Q: What surface of the target, a MerR family transcriptional regulator from Actinomycetes, does this antibody Fv cover?

Target: MRMKEMVQRTGVHERLLRYYEQQGLLAPTRLPSGYREYSDADVEAVRRIRSLLTAGLSTTVIAQVLPCVADDSDRLVPTCPDLVRRLQGERQRMTQEIEALQASRAMLDTVLNAAPSALASEHLQGV

Starting Fv: VH: QITLKESGPTLVKPTQTLTLTCTVSGFSLTSYEVHWIRQPPGKALEWLGVIFANGKTFYNAAFMSRLTITKDNSKNQVVLTMNNMDPVDTATYYCARTEKFTAQFHYWGQGTLVTVSS VL: DIQMTQSPSSLSASVGDRVTITCKASQDVRHNLAWYQQKPGKAPKLLIYDASYRATGVPDRFSGSGYGTDFTFTISSLQPEDIATYFCQQANIFPLTFGQGTKLEIK

Computed backbone of the complex, before any changes:
């Protein structure tokens, strides 16, 4: 299939598909005319790439990860033990960031809850 | 002990083809990727490309027209070939390895200086 | 390509001083940033990976911090053996790109 159908099938903009190719994540066949020819395997590769990006992995890491994943009923299944360890590390970083954001929100709530009632009511009523 | 060592010519004439070999020890080329990186004298490092464990290659677009990276897993060798050398290609050439699932270089060869001049 | 810009380009400090070097990426690299030390005639040595983790065998005086585009490398107490050029490298996207380096001298 050509670029327009690939965009339709994946929901991924042409510029982003070219970016995945430039990053070595996608390697479509080239026709004698020089146009890209995408396969159904390329559609699945794009879905895997997008899932891994959503999981917080960089394109440089994804380049190493793709041979270590398989599809099983619309889910990615890691097939290399070292990949599981790496993903656990990324999960841990995400947990730390979530905890930091939660602490920041709790501090903001403390400051807001300490606001004088007269100050909050006065400003809401247009003074 | 993990080691990488670059070998090849130290002097190349303009227009000639450079061939460098990285000999590795302490790890398998079927498990780890190897990168080539160069440093012109007094300048920043430049990433050239990578050969992945599965044998696929990926090159910096600035060099991809004249750069080829190959390997022989049984010989523990990664080979850099760069065509049409020019004096601006004078640099120290390194092979380097990452830890798995990073693009950060934990292991470097000692480097080899390649001079391109008449 | 992601441009990596370091500050300062050179630095002179005394033994025991706290040294700070910054690295700015032209695009978000998240935590995918490394710091290297390079002495004259030697290969680079990885000091900090993933912005903030010390590589094996790296002394505690070396540290890194940052996320996104702005990164800081710190030597808490400069030692005589720390004379080198220091540079950052982004590991987020290809091509991998390096800062131009900061030459550190001891006065």
């Amino acid at each position: 299939m050509r670029m327009k159908e690939m965009v339709q099938r994946t929901g991924v903009h042409e510029r982003l598909l070219r970016y995945y190719e430039q990053q070595g994540l996608l390697a479509p066949t080239r026709l004698p005319s020089g146009y890209r020819e995408y396969s159904d395997a390329d559609v699945e590769a794009v879905r895997r790439i997008r899932s891994l990006l959503t999981a917080g992995l960089s394109t440089t890491v994804i380049a190493q990860v793709l041979p270590c994943v398989a599809d099983d009923s619309d889910r990615l299944v890691p097939t290399c033990p070292d990949l599981v360890r790496r993903l656990q590390g990324e999960r841990q970083r995400m947990t730390q960031e979530i905890e930091a954001l939660q602490a920041s929100r709790a501090m903001l709530d403390t400051v807001l809850n300490a606001a004088p009632s007269a100050l909050a009511s006065e400003h809401l009523q247009g003074v | 002990q993990i080691t990488l060592k670059e070998s090849g010519p130290t002097l190349v004439k303009p227009t000639q083809t450079l061939t460098l070999t990285c000999t590795v020890s302490g790890f398998s080329l079927t498990s780890y990727e190897v990168h080539w990186i160069r440093q012109p004298p007094g300048k920043a490092l430049e990433w050239l490309g990578v050969i992945f464990a599965n044998g696929k290659t990926f090159y910096n677009a600035a060099f991809m027209s004249r750069l080829t990276i190959t390997k022989d897993n049984s010989k523990n060798q990664v080979v850099l070939t760069m065509n049409n050398m020019d004096p601006v290609d004078t640099a120290t050439y390194y092979c380097a390895r990452t830890e798995k699932f990073t693009a950060q270089f934990h292991y470097w060869g000692q480097g080899t200086l390649v001079t391109v001049s008449s | 390509d992601i441009q990596m810009t370091q500050s300062p380009s050179s630095l002179s400090a005394s033994v025991g001083d706290r040294v700070t070097i910054t690295c700015k990426a032209s695009q978000d690299v998240r935590h995918n940033l490394a710091w290297y030390q390079q002495k004259p005639g030697k290969a680079p040595k990885l000091l900090i990976y993933d912005a903030s983790y010390r590589a094996t065998g790296v002394p505690d005086r070396f540290s890194g911090s940052g996320y996104g585009t702005d990164f800081t490398f710190t030597i808490s107490s400069l030692q005589p053996e720390d004379i080198a050029t220091y540079f950052c490298q982004q590991a987020n996207i290809f091509p991998l790109t390096f800062g131009q380096g900061t030459k550190l001298e001891i006065k």

A: It covers a mostly helical surface, taking in target Gln22 to Gly24, the stretch around Thr60 and Gln64, and a charged helix bearing Asp82, Arg86, Glu90 and Arg93. Numbering is sequential along each chain. All structures and binding effects here are a prediction model's plausible guesses, not measurements.

Q: Light-chain His31 hydrogen-bonds to target Glu90 and rests against Arg93. What is your best estimate: does H31E strengthen, weaken or preserve binding?

A: Weakens, by this estimate, so His31 stays. The variant has no reliable pose, but repulsion from target Glu90 may outweigh any attraction to Arg93.

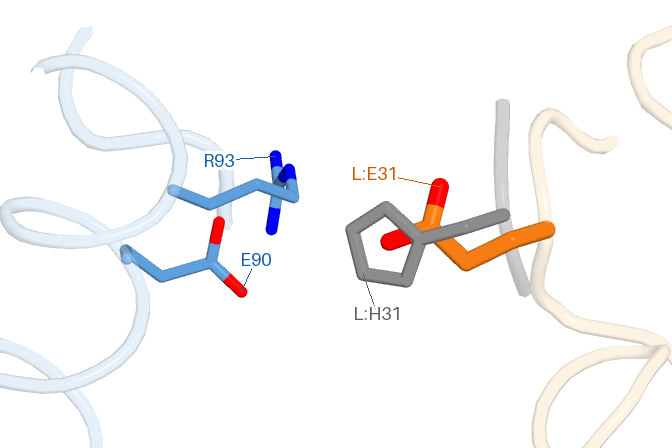
Light-chain H31E, with the old side chain gray, the new one orange, and target Glu90 and Arg93 blue. The close-ups each come from a single predicted structure, whose polar contacts are dashed; the text follows the consensus of the predictions, so the two can differ.

Q: Heavy-chain Phe58 lies against target Gln22, Gln23 and Gly24. Does the F58Y variant hold on as well as before?

A: No, it is predicted to hold on less well and is dropped. Its placement is uncertain; perhaps the added hydroxyl finds no room against this turn.

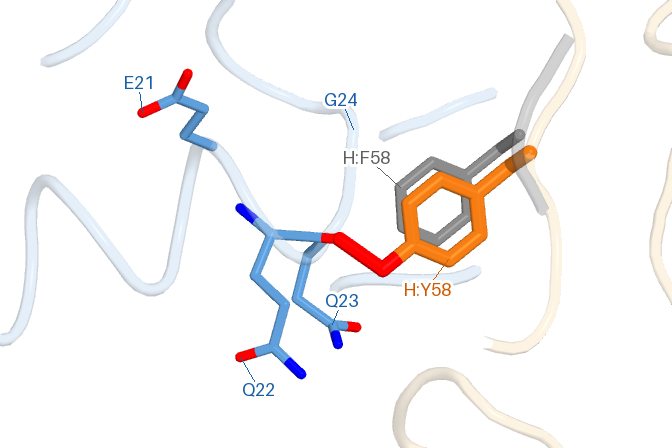
Heavy-chain F58Y beside target Glu21, Gln22, Gln23 and Gly24.

Q: Light-chain Ile93 only grazes target Tyr19, Gln23, Thr59 and Thr60. Is I93E neutral for binding?

A: No, it's predicted to be beneficial, and this variant becomes the current lead. The glutamate sits against target Tyr19 and hydrogen-bonds to it. An acceptor probably suits these polar surroundings better than a loosely fitting hydrocarbon.

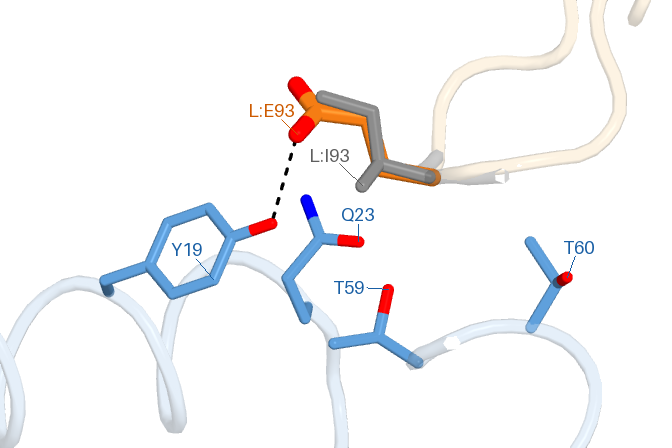
Light-chain I93E among target Tyr19, Gln23, Thr59 and Thr60.

Q: Heavy-chain Phe101 nestles among target Gln64, Val65, Asp82, Leu83 and Arg86, its backbone hydrogen-bonding to Gln64 and Arg86. Does the F101E variant lose affinity?

A: Yes, much of the predicted affinity is lost, so Phe101 stays. No dependable pose emerges. Burying a carboxylate in a partly greasy pocket, next to target Asp82, is probably costly.

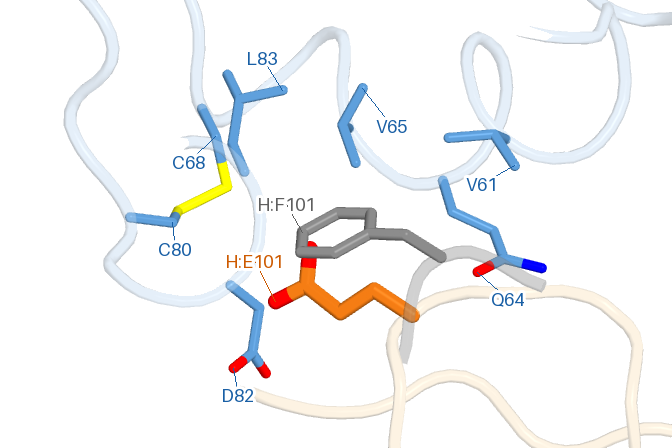
Heavy-chain F101E with target Val61, Gln64, Val65, Asp82 and Leu83.

Q: Light-chain Leu96 just brushes target Thr60. Claim: the L96Y variant binds better than the current lead. Agree or disagree?

A: Disagree; it is predicted to bind far worse, and leucine is kept. The tyrosine cannot be placed with confidence. Its ring may crowd target Thr60 or disturb the junction of the antibody's two chains.

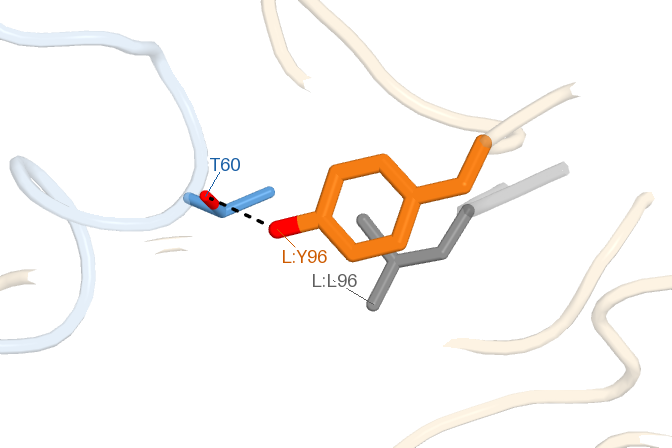
Light-chain L96Y near target Thr60.

Q: Light-chain Asn92 hydrogen-bonds through its backbone to target Thr59. Would you estimate that N92E strengthens, weakens or preserves binding?

A: Preserves it, by this estimate, and the mutation is not carried forward. Glutamate keeps the backbone bonding to target Thr59 and touches Ser58. The main chain seems to do the work here, whichever of these side chains it carries.

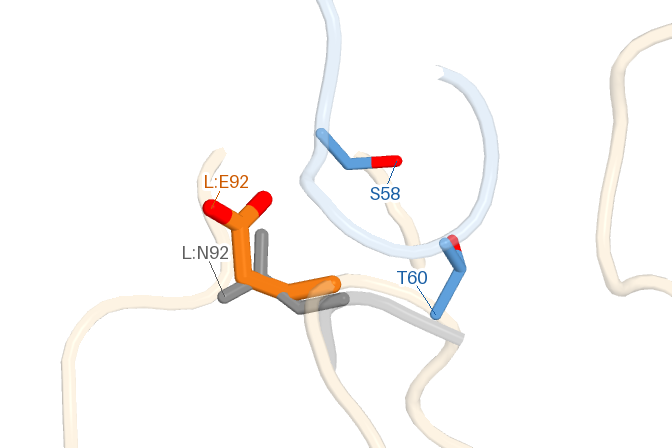
Light-chain N92E beside target Ser58 and Thr60.

Q: Heavy-chain Phe58 still covers target Gln22, Gln23 and Gly24. Does the F58L variant hold onto the target as well as before?

A: Yes, and even better in the prediction, so F58L joins light-chain I93E in the current lead. Leucine keeps target Gln23 and Gly24 but lets go of Gln22. Since tyrosine fares worse, this spot seems to prefer a smaller nonpolar side chain.

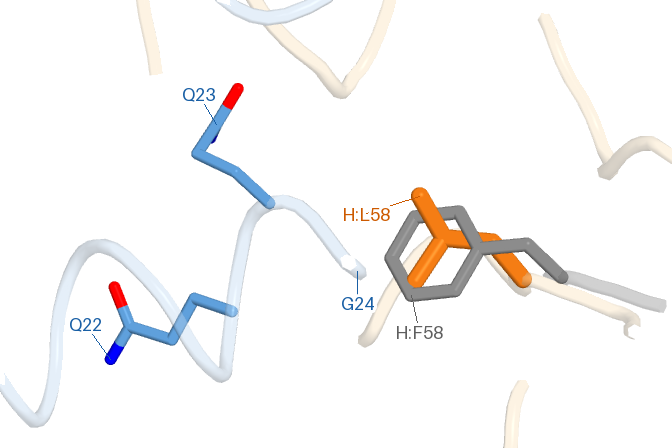
Heavy-chain F58L against target Gln22, Gln23 and Gly24.

Q: In the current lead, light-chain His31 leans on target Arg93. Is H31R a neutral change?

A: Yes, neutral as modelled, so histidine remains. The arginine forms a salt bridge with target Glu97 but also approaches the positive Arg93, and the effects may cancel. With target Glu90 and Glu97 nearby, this position appears to tolerate positive charge better than negative.

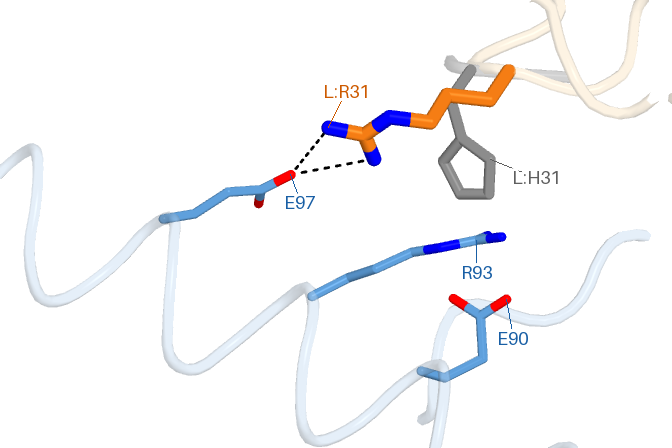
Light-chain H31R with target Glu90, Arg93 and Glu97.

Q: Heavy-chain Lys56 scarcely reaches target Gly24. Does the K56R variant lose affinity?

A: No, predicted affinity is preserved, and the current lead stands. Arginine hydrogen-bonds to the backbone of target Gly24, but such a bond at the rim may be worth little more than one to water.

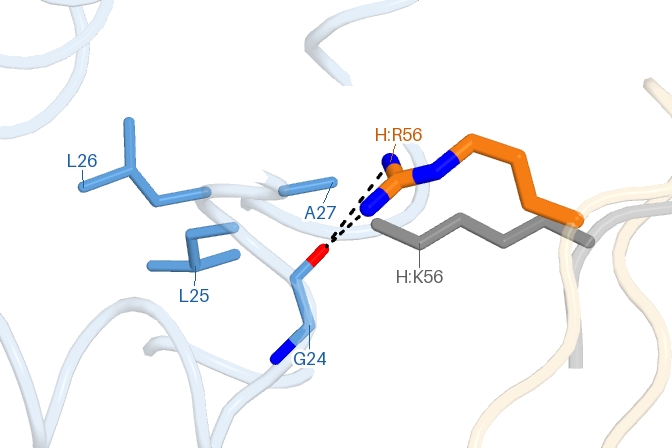
Heavy-chain K56R near target Gly24, Leu25, Leu26 and Ala27.

Q: Heavy-chain Phe101 sits between target Gln64 and Val65 on one helix and Asp82, Leu83 and Arg86 on another. Claim: the F101M variant is a better binder than the current lead. Agree or disagree?

A: Disagree; it's computed to be about equal, and phenylalanine stays. Methionine keeps those contacts and the backbone hydrogen bonds, and also reaches target Val61. Set beside the glutamate result, this suggests that the pocket needs hydrophobic bulk, aromatic or not.

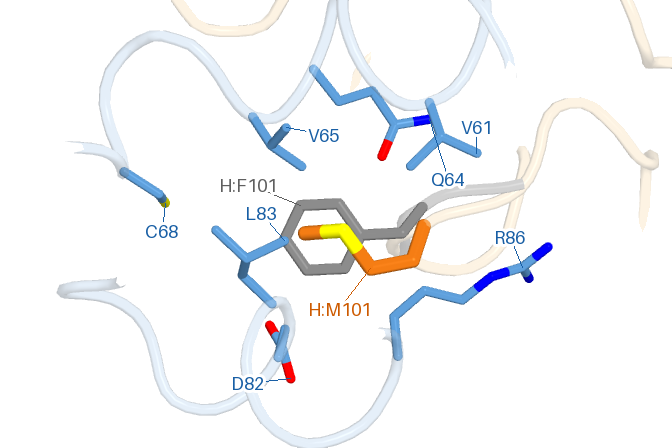
Heavy-chain F101M among target Val61, Gln64, Val65, Asp82, Leu83 and Arg86.

Q: Light-chain Phe94 presses against target Gln23 and Thr60, with a hydrogen bond from its backbone to Gln23. By your estimate, does F94L strengthen, weaken or preserve binding?

A: Weakens, by this estimate, so it is set aside. Leucine keeps the same partners, while contacts shift elsewhere. The light chain gains some, including a hydrogen bond from its His31 to target Glu90, but heavy-chain Phe52 and Leu58 lose target Ala63 and Gln23, respectively. The larger ring may help seat both chains together.

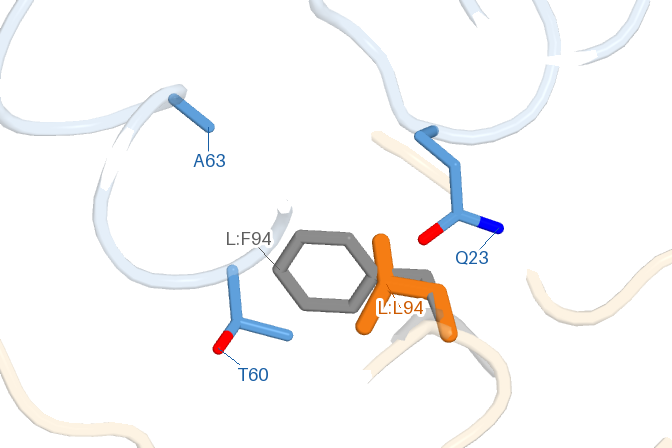
Light-chain F94L with target Gln23, Thr60 and Ala63.

Q: Heavy-chain Glu33 touches target Gln64 and hydrogen-bonds to it. Does the E33T variant still hold on as well?

A: Yes, it is expected to hold on even better, and E33T enters the current lead. Threonine hardly meets target Gln64, so the contacts don't explain the gain. Possibly stripping water from the glutamate costs more than its hydrogen bond repays.

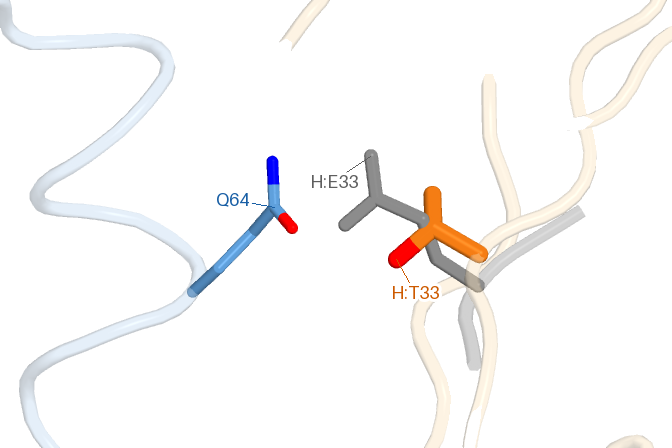
Heavy-chain E33T beside target Gln64.

Q: Heavy-chain Ala103 rests on target Thr60. Is A103K neutral as far as binding goes?

A: No, it's predicted to be highly detrimental, so alanine stays. Lysine still touches target Thr60, and heavy-chain Thr33 now rests on target Gln64, so the contacts leave the loss unexplained. A long, charged side chain may be hard to bury so centrally.

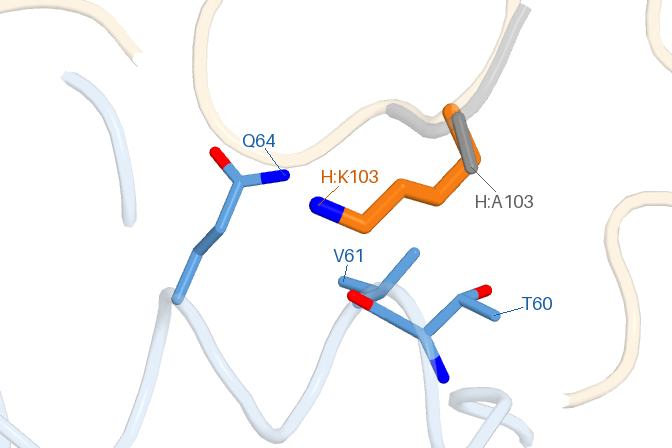
Heavy-chain A103K with target Thr60, Val61 and Gln64.

Q: Heavy-chain Asn54 makes only glancing contact with target Pro67. Does the N54D variant lose affinity?

A: No, computed affinity is preserved, and the current lead is unchanged. Aspartate meets target Pro67 just as lightly, probably too far out for its charge to matter.

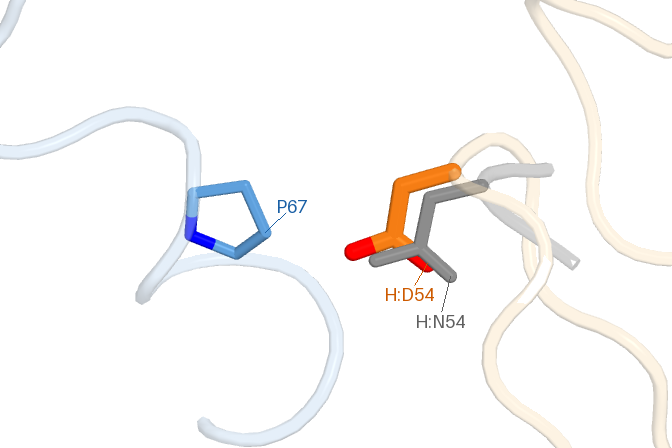
Heavy-chain N54D near target Pro67.

Q: Which design comes out best overall?

A: The one combining light-chain I93E with heavy-chain E33T/F58L. It is predicted to bind far better than the starting Fv, with moderate confidence in the modelled interface.

Its sequence: VH: QITLKESGPTLVKPTQTLTLTCTVSGFSLTSYTVHWIRQPPGKALEWLGVIFANGKTLYNAAFMSRLTITKDNSKNQVVLTMNNMDPVDTATYYCARTEKFTAQFHYWGQGTLVTVSS VL: DIQMTQSPSSLSASVGDRVTITCKASQDVRHNLAWYQQKPGKAPKLLIYDASYRATGVPDRFSGSGYGTDFTFTISSLQPEDIATYFCQQANEFPLTFGQGTKLEIK

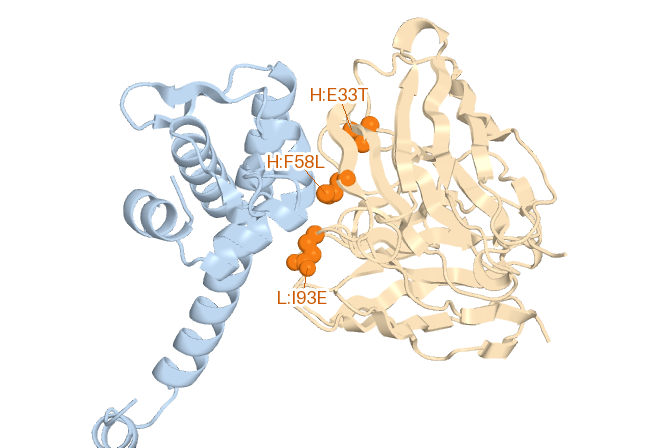
The whole final complex, target pale blue and binder pale orange, with light-chain I93E and heavy-chain E33T/F58L as orange spheres.

Q: What does this target want from a binder?

A: At the centre, the predictions favor hydrophobic bulk at heavy-chain 101, against target Val65 and Leu83. Around target Thr60, they favor small heavy-chain Ala103, aromatic light-chain Phe94 and light-chain Leu96. Binder backbone hydrogen bonds to target Gln23, Thr59, Thr60 and Gln64 support this core, flanked by salt bridges from heavy-chain Lys100 to target Asp82 and light-chain Asp50 to target Arg93.

They also favor glutamate at light-chain 93 to pair with target Tyr19, leucine at heavy-chain 58, and short, uncharged threonine at heavy-chain 33. They disfavor glutamate at heavy-chain 101 or light-chain 31, lysine at heavy-chain 103, leucine at light-chain 94, and tyrosine at heavy-chain 58 or light-chain 96.